The target was the tRNA (guanine-N(7)-)-methyltransferase of Limisphaerales bacterium.

Target sequence: MVNENQKKLVSECSPQTTLHPNSPETSLILELTSITEPIPLNRIFLRPQPVEVDLGCGDGGFLLKYAALHPERNFIGVERLLGRLKKLDRKGRRAGLTNIRGVRIECGYFVRYLLPPSSIHALHIYFPDPWPKKKHKKHRLINETFPTAAARVLVPSGRVYIRTDHGEYFQQILEVFGADRRFVPVETPQELLAVPTDFQLEFESKGLPIHYAAFELRL

Starting minibinder: MTDEEYKKKVDEIFDGSPDLGAEVITEGYKLIDKAADNEDEELTKELTDRFFKFAEKKREERAKQ

Folding the sequences together gives this model.
Amino acid sequence: MVNENQKKLVSECSPQTTLHPNSPETSLILELTSITEPIPLNRIFLRPQPVEVDLGCGDGGFLLKYAALHPERNFIGVERLLGRLKKLDRKGRRAGLTNIRGVRIECGYFVRYLLPPSSIHALHIYFPDPWPKKKHKKHRLINETFPTAAARVLVPSGRVYIRTDHGEYFQQILEVFGADRRFVPVETPQELLAVPTDFQLEFESKGLPIHYAAFELRL
Amino acid sequence: MTDEEYKKKVDEIFDGSPDLGAEVITEGYKLIDKAADNEDEELTKELTDRFFKFAEKKREERAKQ
């Protein structure tokens, strides 16, 4: 016998589940009307599936490819630049993808305040802005406070996947996560390595190295 | 408008301790979009980060109630 709480959760599909994003008129961009409440993840996708987040998704070069390979997962792309997010929307709708939403917001704020606890299966952080000038390093997404924010939103055994071209920032990332006993380094899955970003393709065409890291939340 | 003038206008959105509802978001994005029309991605990113740093500060102040 299904209890009332299970019935209620099943019957309260988000408004997004009644909208089929395969339509050219249906935007993948989630318009925020508040920044004080977590996004109701069960209401913004057609199906209740594991959710992964791409922090700084750009125009969707990685995310569109990866979401197409994983129709059994839902994805949120987070991007500050509206023009890039509009390109993701256009390309995703043209490809008929129904498992992506885009959100225009600052990534740190999104992770700290707009995601429910224990709700995200993976955080993808590819080529985060390195802010190389000393006075600008305070703007870096991955600093000493980030592992706590990530640990709050990740499910048990959830993962953080990182790629960067910036060696000094990569050392900071290793130090930040290495100091946090909740996270252990893991191998980046081969299926994920096979999906490059557009930036990565351009950078590698010049013979320049890409640094990879992956961390798993362990209680 | 100079970079510093944009930054000052972002700060002014939070004068008087406004609610963090749709109006604050709309005003913040209007200002950031104005900078984006100049195709200055670095400034646009910095203004976005500045806006949400202030929003975070305001949110933390309200949590002390």

All structures and binding outcomes here were computed, and none were measured.

## F52Y

F52Y vs. the starting design: predicted binding favored the starting design by a wide margin. F52, on binder helix 3, packed against target I35, I105, E106 and Y109. Tyrosine gave no reliable model of the complex, perhaps because this largely nonpolar site could not accommodate the added hydroxyl.

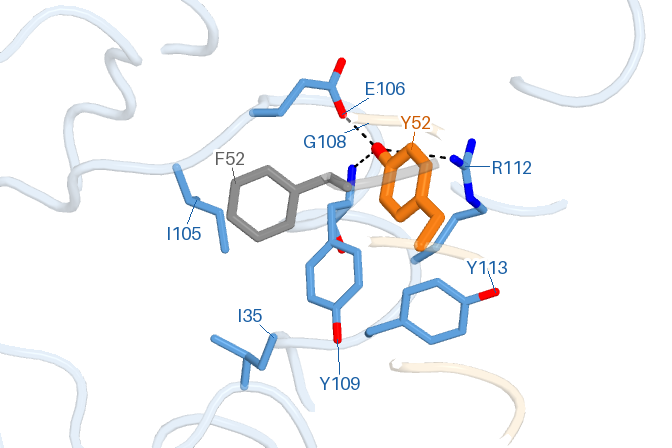
F52Y near target I35, I105, E106 and Y109, with the old side chain gray, the new one orange and target residues blue. Throughout, dashed lines are the polar contacts of just the one model drawn; the text goes by what most predictions agree on, which may be fewer bonds.

## I25L

In silico, the I25L variant's affinity improved over the starting design. On binder helix 2, isoleucine had touched target S34 and I35, whereas leucine touched L32 and I35. Branching farther from the backbone probably let it pair with both hydrophobic residues of this target loop. The variant became the parent, the design on which further substitutions were made.

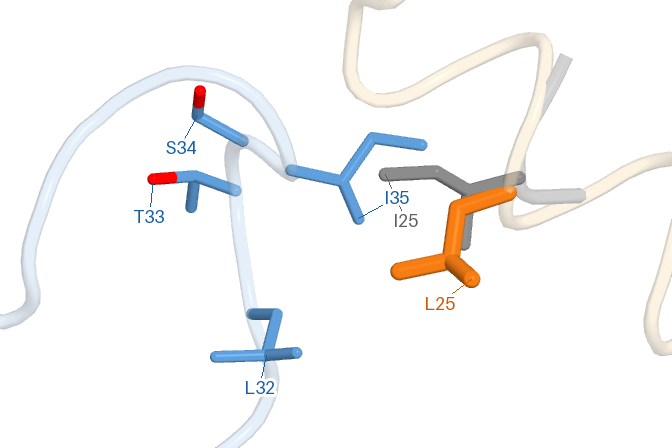
I25L beside target L32, S34 and I35.

## R59L

With R59L, the target was predicted to be held more weakly. R59, on binder helix 3, hydrogen-bonded to the backbone of target I35 and T36 and packed against T36 and Y113. Leucine kept the packing but could not form those bonds, a plausible cause of the decline. Farther along the helix, binder E41 and T44 lost their contacts while E42, K45 and D49 gained some. The parent was kept.

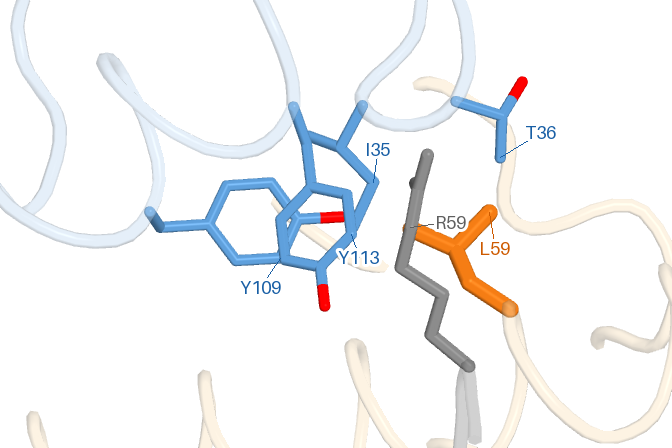
R59L with target I35, T36 and Y113.

## A55M+E56I

The modelled grip of the A55M+E56I variant loosened sharply. On binder helix 3, methionine packed against target I35 and Y109, which alanine had only grazed. Isoleucine retained E56's packing on target Y109 and Y113 but lost its salt bridge to R112 and hydrogen bond to Y113. Binder E41 and T44 again lost their contacts. Either crowding at 55 or lost polar bonds at 56 could have been responsible, and neither substitution was kept.

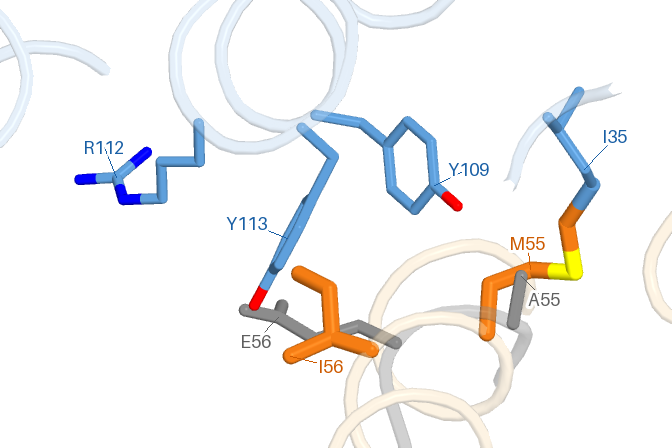
A55M+E56I among target I35, Y109, R112 and Y113.

## T44A

The T44A mutant was expected to bind more avidly than the parent. Threonine, on binder helix 3, had rested against target L81, which alanine hardly reached. The contacts did not explain the gain, though alanine's greater preference for helices may have helped. T44A was carried forward.

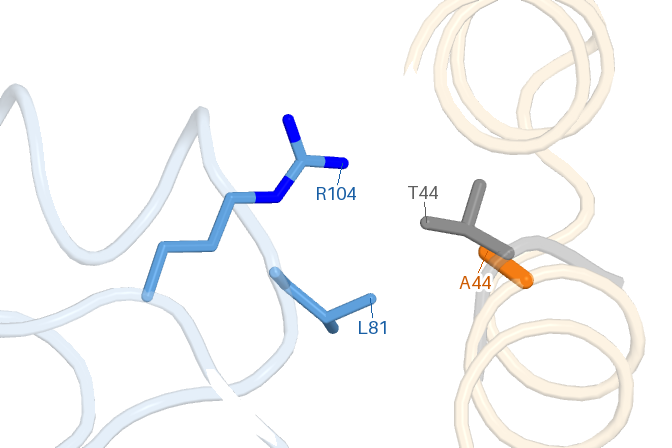
T44A near target L81 and R104.

## A22F+D33T

After A22F+D33T, predicted binding was much looser. On binder helix 2, A22 had made a backbone-to-backbone hydrogen bond with target T33, and D33 a salt bridge with R104 on a target strand. The variant could not be placed with confidence. A bulky ring may have obstructed the close backbone approach, and threonine lacked the charge to pair with arginine, but the effects could not be separated. Both were dropped.

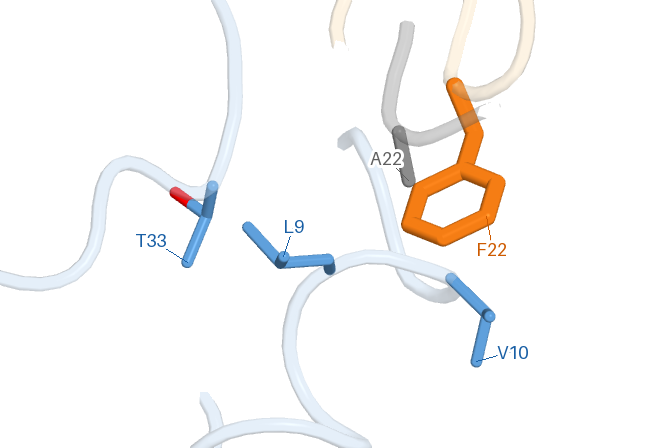
A22F with target L9, V10 and T33.

## F52N

F52N vs. the parent: a large computed advantage to the parent, which was retained. Asparagine replaced the ring lying against target I35, I105, E106 and Y109 with a small polar amide, and no dependable binding arrangement emerged. Together with F52Y, this suggested that the site needed a large side chain without a polar tip.

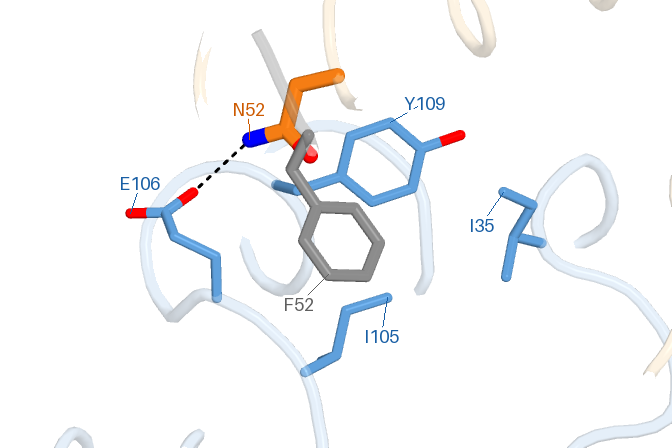
F52N with target I35, I105, E106 and Y109.

## L20I

In silico, the L20I variant's affinity declined relative to the parent, so leucine stayed. Both residues, in the binder loop before helix 2, packed against target I35 and T36. The contacts left the difference unexplained, although branching next to the backbone may have suited this loop less well.

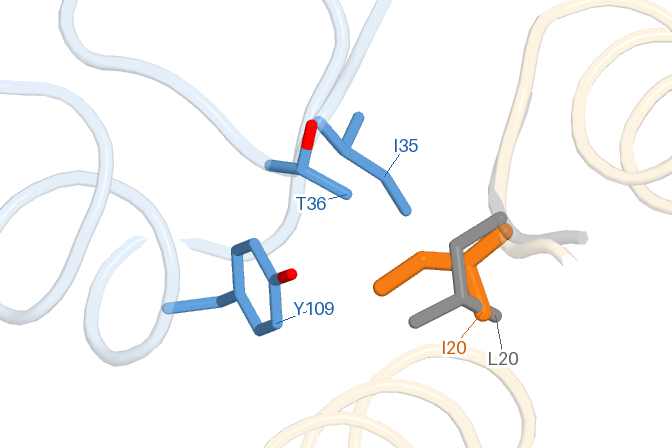
L20I next to target I35 and T36.

## E41D

With E41D, the target was predicted to be held about equally tightly. On binder helix 3, the shorter aspartate still touched target L81 but lost glutamate's salt bridge to R84. Binder K45 also lost its bridge to target D129, and binder R59 its packing on T36. These contacts apparently contributed little on balance. The parent was unchanged.

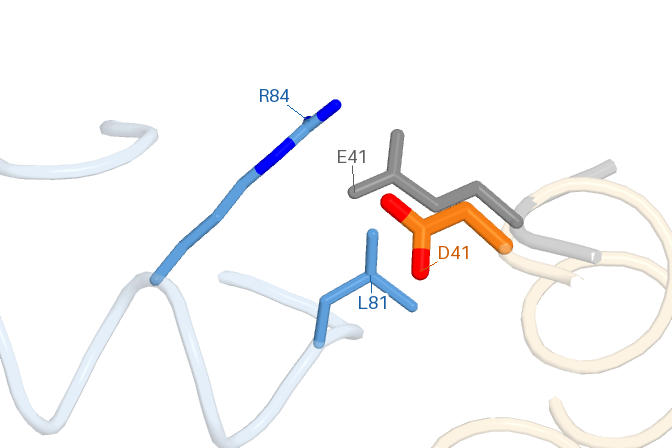
E41D with target L81 and R84.

## D33Q+K45V

The computed grip of the D33Q+K45V variant loosened greatly, and no credible complex was found. Glutamine removed the charge that paired binder D33 with target R104. Valine removed the long K45 side chain on binder helix 3, which had packed against target R80 and L81 and bridged to D129, despite lying near the positive R80 and R84. Both variants lacking D33 had fared badly, but each carried a second substitution, so its role remained uncertain. The pair was discarded.

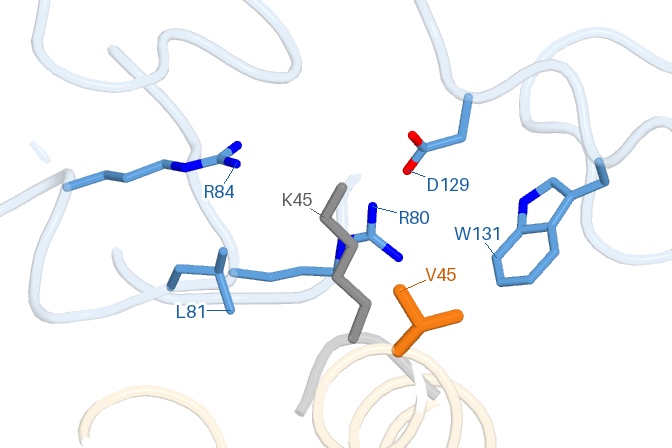
K45V near target R80, L81, R84 and D129, with the variant superimposed on the parent's pose.

## A35V+D49Y

The A35V+D49Y mutant was expected to bind more avidly than the parent. Binder position 35, on helix 2, made no persistent target contact with either residue. On helix 3, D49 had formed a salt bridge with target R80 while sitting near the negative E106, whereas tyrosine packed against target H139.

Aromatic packing and relief of repulsion may have outweighed the lost bridge, though an indirect effect of valine could not be excluded. Binder A22 also lost its backbone bond to target T33, F52 lost contact with target I35, and E42 came near the like-charged target D129. Both substitutions entered the parent.

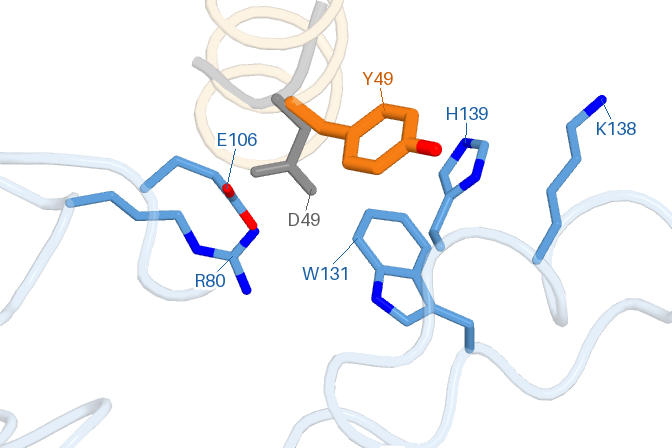
D49Y with target R80, E106 and H139.

## L25Q

After L25Q, the binder was predicted to bind more loosely. Glutamine still packed against target L32 and I35 and added a hydrogen bond to the L32 backbone. Binder Y49 gained a hydrogen bond to target H139, while binder L20 lost contact with target I35. The new bonds probably did not repay the cost of placing an amide against hydrophobic side chains. Leucine was retained.

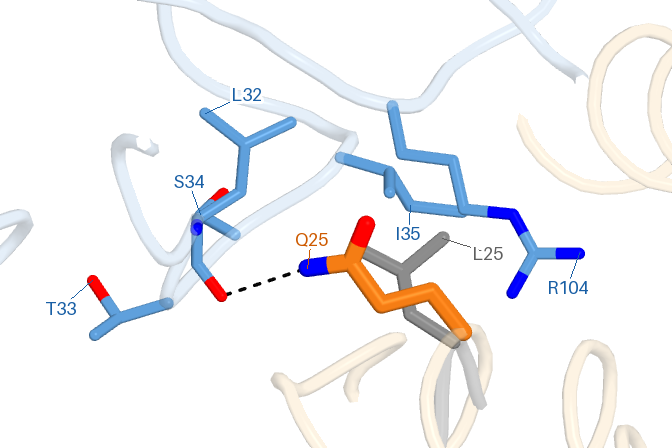
L25Q against target L32 and I35.

## E60K

E60K vs. the parent: a tie in predicted binding. Near the end of binder helix 3, both residues only brushed target Y113, which probably explained why reversing the charge mattered little. Binder E56 lost its salt bridge to target R112 with no evident penalty. The substitution was not adopted.

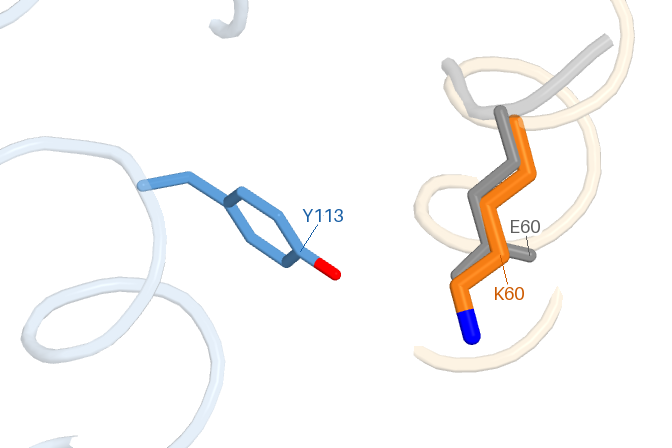
E60K near target Y113.

## E60K+K64A

In silico, the E60K+K64A variant's affinity was on par with the parent's. Binder position 60 again only skimmed target Y113, and position 64, at the tip of helix 3, had no lasting contact as lysine or alanine. The bridge from binder E56 to target R112 was again absent. Both positions appeared peripheral, and the parent stood.

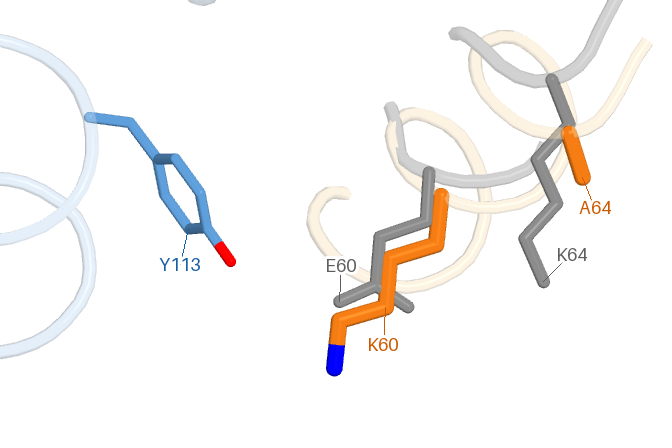
E60K+K64A with target Y113.

## E46M

With E46M, the target was predicted to be held about as tightly as before. On binder helix 3, methionine packed against target W131, H136 and H139, which glutamate had scarcely touched. Binder A22 regained its backbone bond to target T33, and Y49 hydrogen-bonded to target H139. The contacts did not explain why these additions brought no gain. E46M was left out.

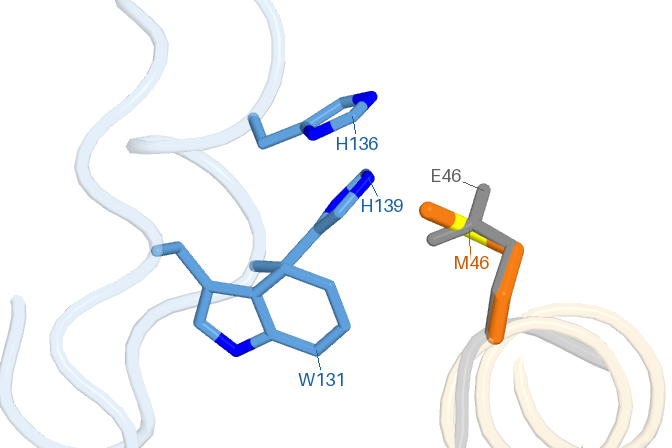
E46M with target W131, H136 and H139.

## The resulting design

The best design carried I25L+A35V+T44A+D49Y. Its complex was modelled with confidence, and its predicted binding was far better than that of the starting design.

Final sequence: MTDEEYKKKVDEIFDGSPDLGAEVLTEGYKLIDKVADNEDEELAKELTYRFFKFAEKKREERAKQ

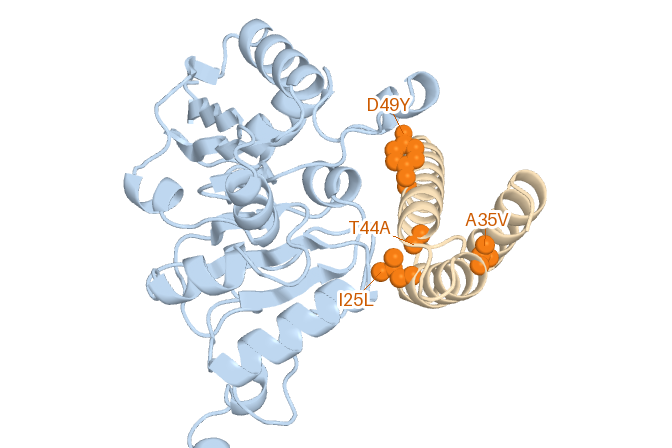
The whole final complex, with the target pale blue, the binder pale orange and side chains that differ from the start as orange spheres.

## What the target wanted

The predictions favored nonpolar binder side chains of particular shapes: phenylalanine at 52 against target I105, E106 and Y109, and leucines at 20 and 25 along the target loop from L32 to T36. They also favored arginine at 59, which could hydrogen-bond to that loop's backbone, and alanine at 44. Tyrosine at 49, against target H139, was favored in combination with valine at 35.

Binder Y29 and D33 met target R104, K45 lay on target R80 and L81, and E56 met target Y109 and Y113. These seemed worth preserving, along with alanines at 22 and 55, though none was tested alone. Binder positions 41, 46, 60 and 64 tolerated the changes tried.

The predictions argued against polar groups at 25 or 52, isoleucine at 20 or 25, and leucine at 59. Extra contacts alone did not ensure better computed binding.